# Side-chain swaps in an antibody against a Schlafen AlbA-2 domain protein

The starting design is an antibody Fv set against a Schlafen AlbA-2 domain-containing protein from Candidatus Desantisbacteria, possibly just one domain of it.

Target: MFLLANQEDLEKLLTELKVLSKETEWVEFKVDHYDPQEIGEYISALSNSACLHHKEKGYLVFGIEDKTHNVMGTHIKPKQKKVRGEELEHWLARQLNPRIDFVIHEFPYSGQKKRQSISKTKGLMIAIIRN

Starting Fv: VH: EVQLLQSGAELVRPGALVKLSCKASGFTISDYSIHWVKQRPEQGLEWFGWINGKYGNPIYDPKFQGKASITADTSSNTAYLQLSSLTSEDTAVYYCAGIHPSFSGMQYWGQGTSVTVSS VL: DVLMTQTPLSLPVSLGDQASISCRSSQSLVNLIGKNPLEWYLQKPGQSPKLLIYKGSNRFSGVPDRFSGSGSGTDFTLKISRVEAEDLGVYYCFQNFKTPYTFGGGTKLEIK

Modelled complex:
């Protein structure tokens, strides 16, 4: 059950994902480049990878730099984005065959503040994909 | 009409600091990524950083860390490049280029700003 | 860092010839979904660069169909089926897969 995640749960989840090995095949980090068709392809690929590694879930995260896992933020507004008049999440669900259960969250993340160093709050997107 | 208009040529001395501007019109920089590309005289193109126009956090090529400071000001719809501790190796044309996150490729380019560092 | 190596450095042609430019990356550019984040740019004398090809083979809007990109993994090619005077300039490949993003060294297309 992942439909009721709040901001604190999502921030904890992201922290856990960021410490995984960079070769973790059921987690994909991207900064800000997105294309609705490719998001669907990533969801499908991550669903398959999670299944192959016996994981209940795959994760696609936007706003994270893949090499360093630094939080950069993303422009994507998944609940507002439309593809030919259709909401992005609904469009994605319709395009995936066979059907793949997923939920998309948009949430702010400020990270852990350091002394005299202030990290600006950044918008992130995470797709949680159930295999 | 979409365009990126860069500030005029700069003639500066070694050790100086210069701040170059890249003003967007026809689009809002907070919706775009702004990339910076260097080209020394008679040389190729060298990417060295970009900034998310919304959040203002840049990513740099490590070779330019400390040399370049990339910022964005959404209220003036302008991205900036500051170059510090200038040397003759910084003599170049500096381009800004814009990418909408939903697209691939630097589709909008400024006209370039020539920076000449002379002793 | 991903090194991008272009050949040849200079490509003299007669108008109407076919031209072929090679770009090789030091590591595979294939991403998780099987795509190649590789672009081709043309810089004409005195001008800013302009985008020709993205994702290895897709022509940008307004680019004539005599330009074609191909390749995958580490080896990529830009072909011009019939060179016109407007095609002269320096061609660059560019990878936007791994930071720092990197250009190839350039290939100058010039008249024989």
């Amino acid at each position: 059950m992942f439909l009721l995640a709040n901001q604190e749960d999502l921030e904890k989840l992201l922290t856990e994902l960021k410490v995984l090995s960079k070769e973790t095949e059921w987690v994909e980090f991207k900064v800000d480049h997105y294309d609705p068709q490719e998001i669907g392809e990533y969801i499908s690929a991550l669903s398959n990878s999670a299944c192959l590694h016996h994981k209940e879930k795959g994760y696609l995260v936007f706003g994270i730099e893949d090499k360093t896992h630094n939080v950069m933020g993303t422009h994507i507004k998944p609940k507002q984005k439309k593809v030919r008049g259709e909401e992005l999440e609904h469009w994605l669900a319709r395009q995936l065959n066979p059907r793949i259960d997923f939920v998309i969250h948009e949430f702010p993340y400020s990270g852990q503040k350091k002394r005299q160093s202030i990290s600006k709050t950044k918008g992130l997107m995470i797709a949680i994909i159930r295999n | 009409e979409v365009q990126l208009l860069q500030s005029g040529a700069e003639l500066v001395r070694p050790g100086a600091l210069v701040k170059l501007s890249c003003k967007a019109s026809g689009f809002t920089i907070s919706d775009y990524s702004i990339h910076w590309v260097k080209q020394r005289p008679e040389q190729g193109l060298e990417w060295f950083g970009w900034i998310n126009g919304k959040y203002g956090n840049p990513i740099y090529d490590p070779k330019f860390q400390g040399k370049a400071s990339i910022t964005a000001d959404t209220s003036s719809n302008t991205a900036y490049l500051q170059l510090s501790s200038l040397t003759s190796e910084d003599t170049a044309v500096y381009y800004c280029a814009g990418i909408h996150p939903s697209f691939s490729g630097m589709q909008y380019w400024g006209q370039g700003t020539s920076v000449t560092v002379s002793s | 860092d991903v090194l991008m190596t272009q050949t040849p450095l200079s490509l003299p042609v007669s108008l109407g010839d076919q031209a072929s430019i090679s770009c090789r990356s030091s590591q595979s550019l294939v991403n998780l979904i099987g795509k190649n984040p590789l672009e081709w740019y043309l810089q004409k004398p005195g001008q800013s660069p302009k985008l020709l090809i993205y994702k290895g083979s897709n022509r940008f809007s307004g680019v004539p169909d005599r330009f074609s990109g191909s390749g995958s993994g580490t080896d990529f090619t830009l072909k011009i089926s019939r060179v016109e005077a407007e095609d002269l300039g320096v061609y660059y490949c560019f990878q936007n897969f791994k930071t720092p993003y990197t250009f190839g060294g350039g290939t100058k297309l010039e008249i024989k």

Numbering is sequential along each chain. Antibody residues are marked heavy or light, and all others are the target's. The structures and every shift in binding are computed, with no measurement to confirm them.

Heavy CDR-H2 lies along the target loop from Met72 to His75 and reaches Lys122, while CDR-H3 meets Asp32 and Tyr34. Light CDR-L1 rests on the helix carrying Glu38, Glu41 and Tyr42. Each variant is compared with the reference, meaning the best design so far.

## 1. Heavy S102Q + light N31L

Heavy Ser102 rests against Tyr34, and light Asn31 hydrogen-bonds to Tyr42. For this variant, the predicted strength of binding shrinks sharply. No reliable pose emerges. Leucine cannot keep the hydrogen bond and glutamine needs more room, so either swap could be responsible.

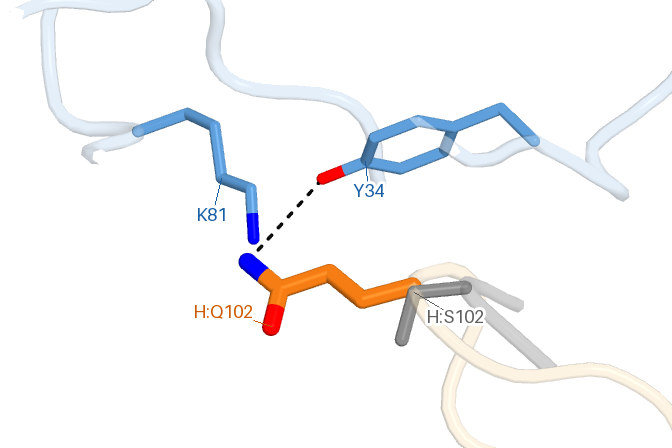
Heavy S102Q near Tyr34 and Lys81, with the old side chain gray, the new one orange and target residues blue. Throughout, dashed lines are the polar contacts of just the one model drawn; some don't hold up in repeat predictions, and the text doesn't count them.

## 2. Heavy S102I + light I33Y

Heavy Ser102 touches Tyr34, while light Ile33 lies against Glu38, Glu41 and Tyr42. Predicted binding after these swaps is much weaker. The complex has no dependable placement. Both side chains grow, so crowding is plausible at either site.

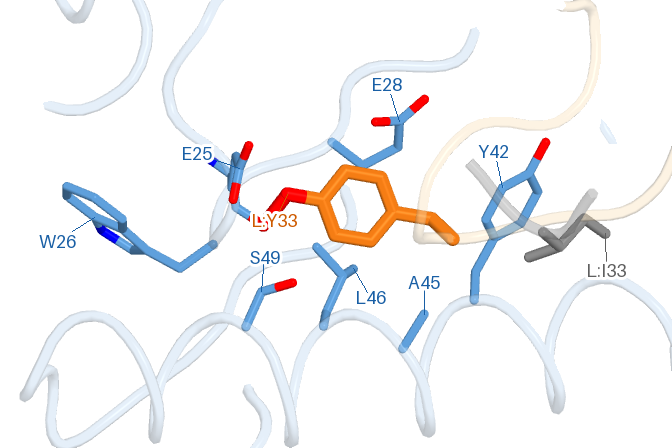
Light I33Y with Glu28, Tyr42, Ala45 and Leu46.

## 3. Heavy W50V + light K35R

Heavy Trp50 contacts Val31, and light Lys35 forms a salt bridge with Glu41. Note on this pair: modelled binding stays put. Heavy Val50 meets Met72 instead, and light Arg35 bridges both Glu38 and Glu41, while light Lys98 loses Asp66. Gains and losses may cancel, and the reference is unchanged.

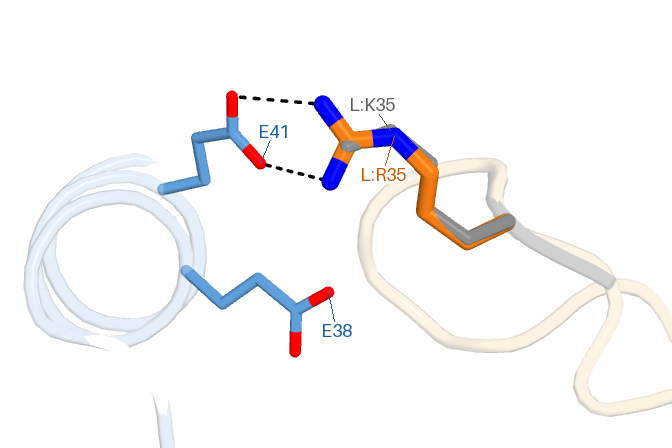
Light K35R beside Glu38 and Glu41.

## 4. Heavy N52Y + light K98R

Heavy Asn52 brushes Asp32, Met72, Gly73 and His75, and light Lys98 pairs with Asp66. Here the computed strength of binding falls steeply. The pose becomes uncertain. Arginine keeps the charge, so tyrosine crowding the loops is a tempting explanation, but neither swap is tested alone.

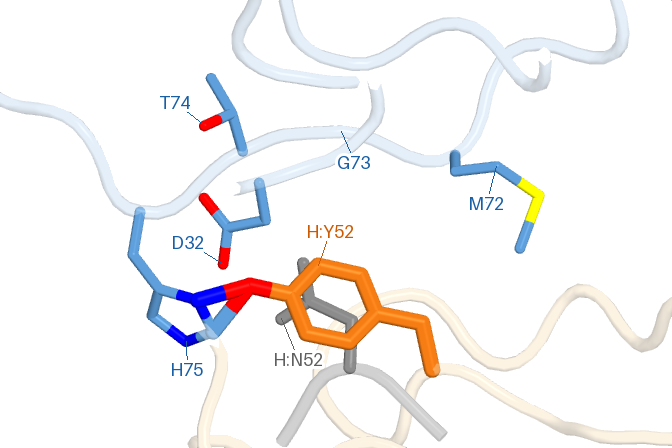
Heavy N52Y among Asp32, Met72, Gly73 and His75.

## 5. Heavy N57A

Heavy Asn57 leans on Lys122. Expected binding after N57A is about the same. The alanine settles against Met72, and light Lys98 loses its bridge to Asp66. The amide appears dispensable, but the swap is not kept.

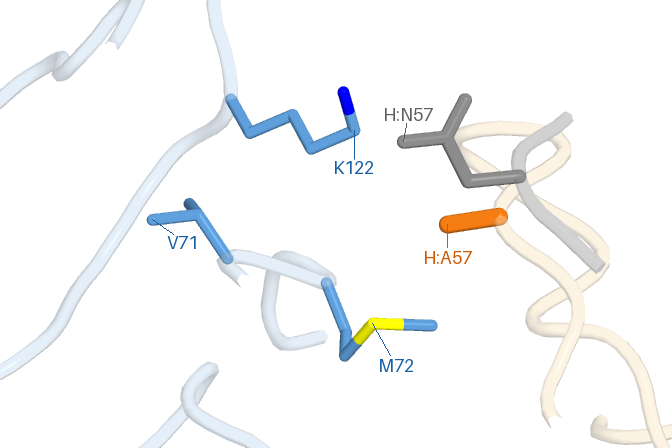
Heavy N57A near Val71, Met72 and Lys122.

## 6. Heavy S33T

Heavy Ser33 has no consistent contact with the target. Note on S33T: predicted binding holds level. Threonine only grazes Asp32, so its extra methyl probably buries too little to matter. The starting design remains the reference.

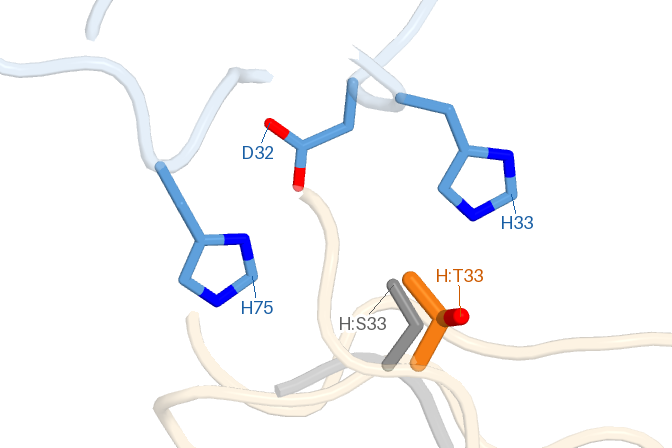
Heavy S33T with Asp32, His33 and His75.

## 7. Heavy N52H + heavy K54L

Heavy Asn52 makes only glancing contacts, and heavy Lys54 lies on His75, close to the like charge of Lys77. For this variant, the predicted strength of binding grows, and it becomes the reference.

Heavy His52 hydrogen-bonds to Asp32, His75 and the Gly73 backbone, and heavy Pro101 gains a backbone bond with His33. Heavy Leu54 keeps the His75 contact without the positive charge. Added hydrogen bonds and relief of repulsion are both plausible causes.

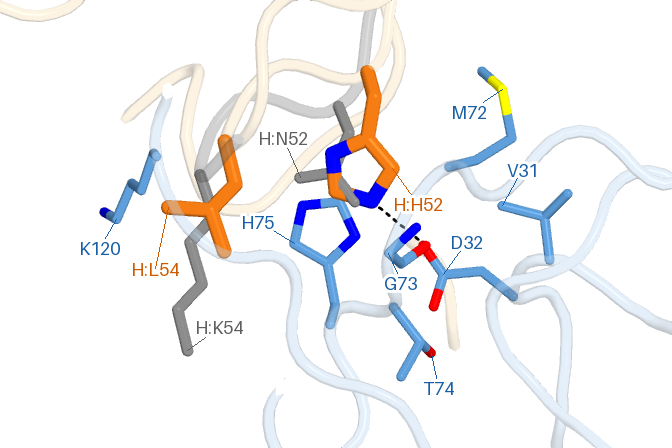
Heavy N52H + K54L with Asp32, Gly73, Thr74 and His75.

## 8. Heavy N57G

In this reference, heavy Asn57 rests on Met72. Modelled binding after N57G is far weaker. No trustworthy pose is found. Since alanine is tolerated in variant 5, the position seems to need at least a methyl group, perhaps to touch Met72 or to restrain the loop.

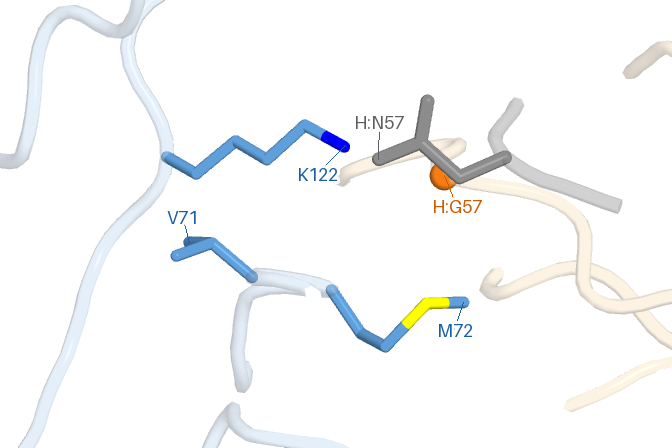
Heavy N57G near Val71, Met72 and Lys122.

## 9. Heavy D31P + light I33V

Heavy Asp31 skims His75, and light Ile33 covers Glu38, Glu41 and Tyr42. Note on these swaps: predicted binding goes down a long way. The antibody finds no clear position. Proline could distort CDR-H1, or valine could leave the helix underpacked.

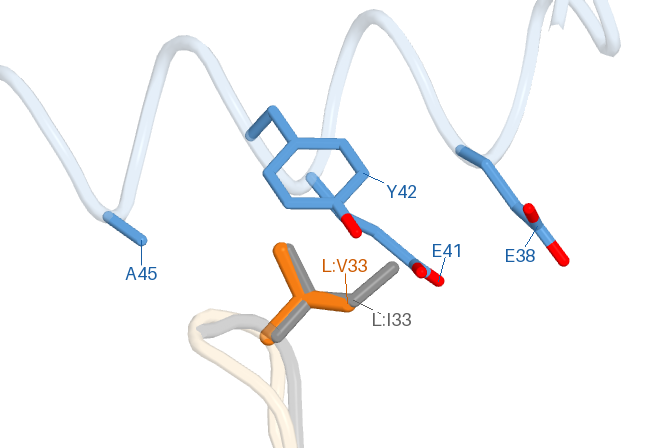
Light I33V against Glu38, Glu41, Tyr42 and Ala45.

## 10. Heavy L54A + heavy S102G

Heavy Leu54 sits on His75, while heavy Ser102 now only brushes Tyr34. For this pair, the computed strength of binding shrinks. Both smaller residues keep those contacts, but heavy His52 loses its bond to Gly73, even as heavy Asn57 gains one to the Val71 backbone. Thinner cover over His75 or a looser CDR-H3 could explain the drop.

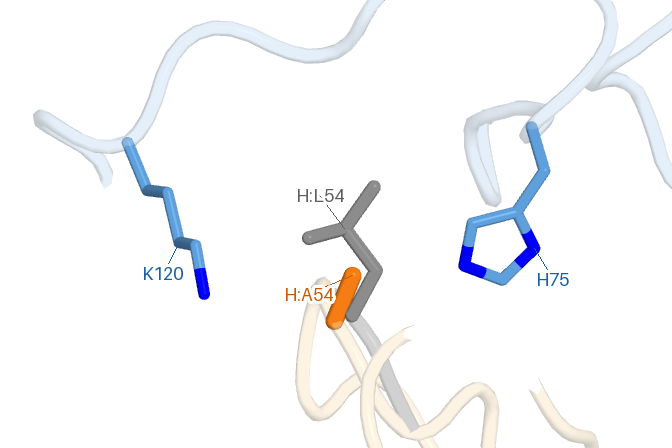
Heavy L54A near His75 and Lys120.

## 11. Heavy H52N

Heavy His52 hydrogen-bonds to Asp32, Gly73 and His75. Predicted binding after this reversion is about the same. Asparagine makes only faint contacts, so the histidine's bonds seem worth less than they look. This points to heavy K54L as the main contributor in variant 7. The reference keeps its histidine.

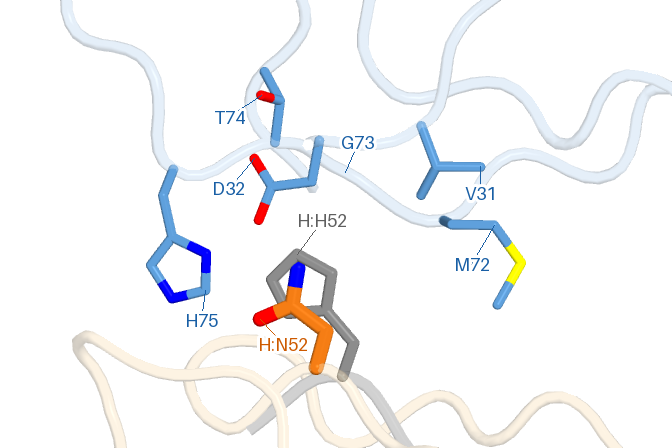
Heavy H52N among Asp32, Met72, Gly73, Thr74 and His75.

## 12. Heavy W50I + light L32P

Heavy Trp50 spans Val31 and Met72, and light Leu32 nestles against Glu28, Tyr42, Ala45 and Leu46. Note on this variant: expected binding goes down.

Heavy Ile50 hardly reaches Met72, light Pro32 gives up Ala45 and Leu46, and heavy His52 loses its bonds to Asp32 and Gly73. Valine at heavy 50 is tolerated alongside another swap in variant 3, which casts suspicion on the proline without settling it.

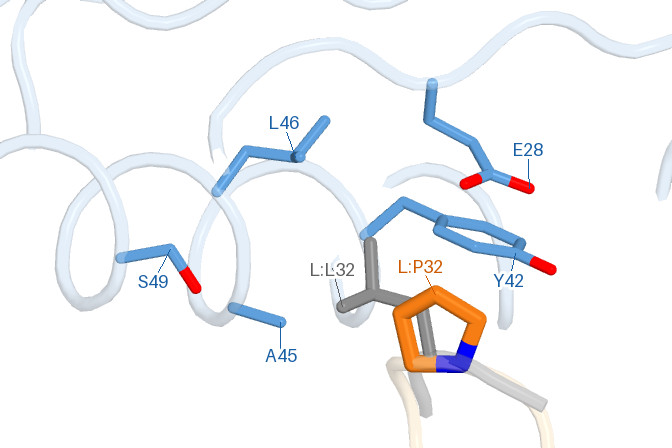
Light L32P with Glu28, Tyr42, Ala45 and Leu46.

## 13. Heavy H52N + heavy L54G

Heavy His52 bonds to Asp32, Gly73 and His75, and heavy Leu54 covers His75. With both swapped, the predicted strength of binding declines. The asparagine keeps the Gly73 bond and touches His75, but the glycine makes no lasting contact. Because H52N alone is neutral, losing the leucine is the likely cause.

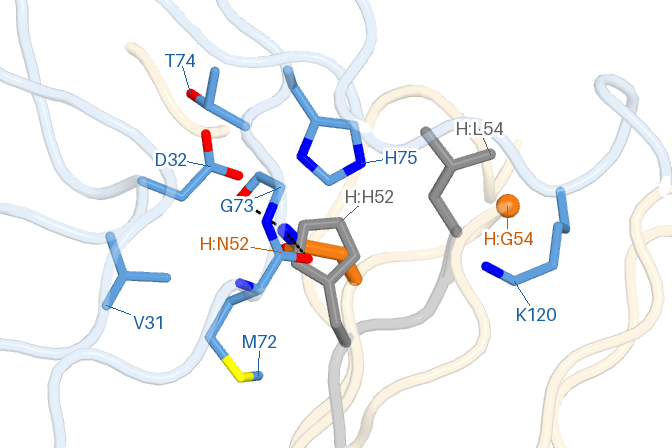
Heavy H52N + L54G with Asp32, Gly73, His75 and Lys120.

## 14. Heavy L54D + heavy S104Y

Heavy Leu54 lies against His75, and heavy Ser104 grazes His33. Modelled binding after these swaps is weaker.

Heavy Asp54 leaves His75 and makes a backbone hydrogen bond to Lys120, while heavy Tyr104 bonds to and packs against Glu38. Heavy Tyr55 and heavy Pro101 lose their bonds to Gly123 and His33. The new polar contacts apparently do not repay the losses, though the blame cannot be divided.

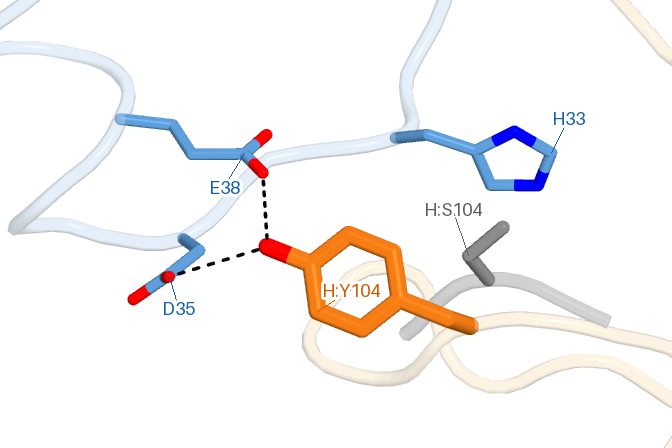
Heavy S104Y near His33, Asp35 and Glu38.

## 15. Heavy N57S + light L32R

Heavy Asn57 touches Met72, and light Leu32 contacts Glu28, Tyr42, Ala45 and Leu46. Note on this pair: predicted binding goes up, giving a new reference.

Heavy Ser57 stays against Met72 and hydrogen-bonds to its backbone and to Lys122. Light Arg32 preserves the leucine's packing, adds a salt bridge to Glu28 and bonds to the backbones of Glu25 and Val27. Arginine's long stem and charged tip suit a nonpolar patch with an acidic rim, but either swap could supply the gain.

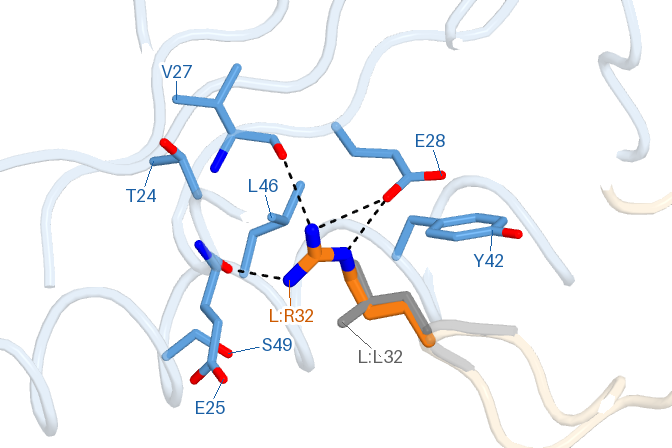
Light L32R with Glu25, Val27, Glu28, Tyr42 and Leu46.

## 16. Heavy P58I

Heavy Pro58 makes marginal contact with Met72. For the P58I variant, the computed strength of binding grows, so it takes over as the reference. Isoleucine touches Met72 just as faintly, and the contacts do not explain the gain. Removing proline's constraint might let CDR-H2 sit more comfortably.

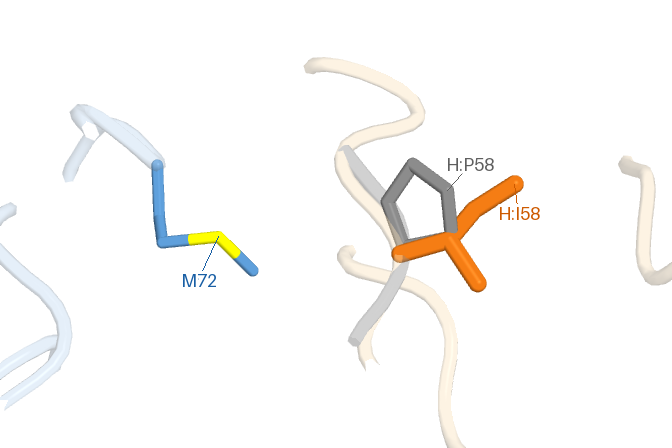
Heavy P58I beside Met72.

## 17. Heavy H52N + light R32L

Heavy His52 bonds to Asp32, Gly73 and His75, while light Arg32 engages Glu25, Val27 and Glu28 and packs on the helix. Predicted binding after both reversions is about the same, and the reference stands.

Those polar bonds disappear, but light Leu32 keeps the helix packing and heavy Tyr55 gains a bond to the Thr74 backbone. The arginine's tip therefore looks optional, hinting that heavy Ser57 matters in variant 15.

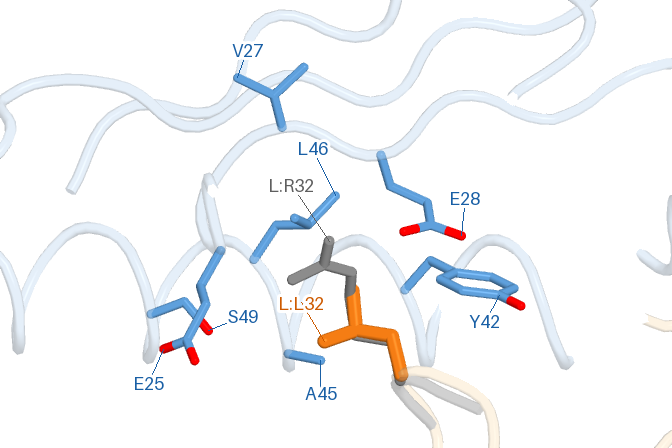
Light R32L with Glu25, Glu28, Tyr42, Ala45 and Leu46.

## The resulting design

Variant 16 is the best overall, carrying heavy N52H + K54L + N57S + P58I and light L32R. It is predicted to bind far more strongly than the start, with a confidently modelled interface.

Final Fv: VH: EVQLLQSGAELVRPGALVKLSCKASGFTISDYSIHWVKQRPEQGLEWFGWIHGLYGSIIYDPKFQGKASITADTSSNTAYLQLSSLTSEDTAVYYCAGIHPSFSGMQYWGQGTSVTVSS VL: DVLMTQTPLSLPVSLGDQASISCRSSQSLVNRIGKNPLEWYLQKPGQSPKLLIYKGSNRFSGVPDRFSGSGSGTDFTLKISRVEAEDLGVYYCFQNFKTPYTFGGGTKLEIK

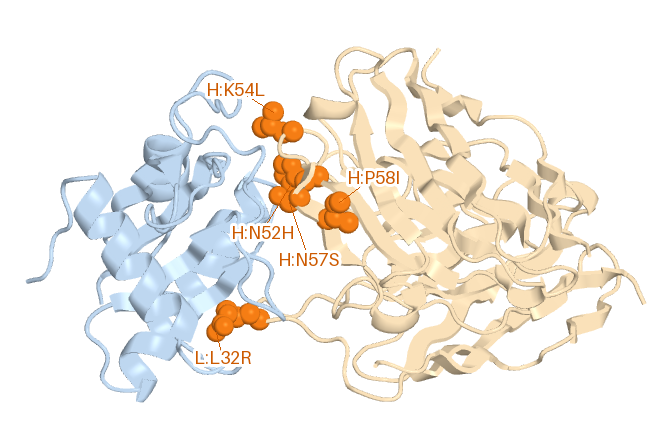
The whole final complex, with the target pale blue, the antibody pale orange and side chains that differ from the start as orange spheres.

## What this target wants

Along the Met72 to His75 loop, the predictions favor a sizeable nonpolar side chain at heavy 54, with leucine over His75. They favor serine at heavy 57, between Met72 and Lys122, and isoleucine over proline at heavy 58. Heavy 52 accepts histidine or asparagine. Heavy Tyr55, Ile59 and Pro101 also carry the interface, though none is varied.

On the helix, they favor leucine or arginine at light 32, long enough to reach Ala45 and Leu46, and retaining light Asn31 and Ile33 against Tyr42. Positive residues at light 35, 55 and 98 complement Glu41, Glu38 and Asp66.

The clearest thing to avoid is glycine at heavy 57, followed by glycine at heavy 54. Other warnings come only from paired swaps: alanine or aspartate at heavy 54, tyrosine at heavy 52 or 104, proline at heavy 31 or light 32, and replacing heavy Ser102, light Asn31 or light Ile33. Extra hydrogen bonds alone do not reliably improve predicted binding here.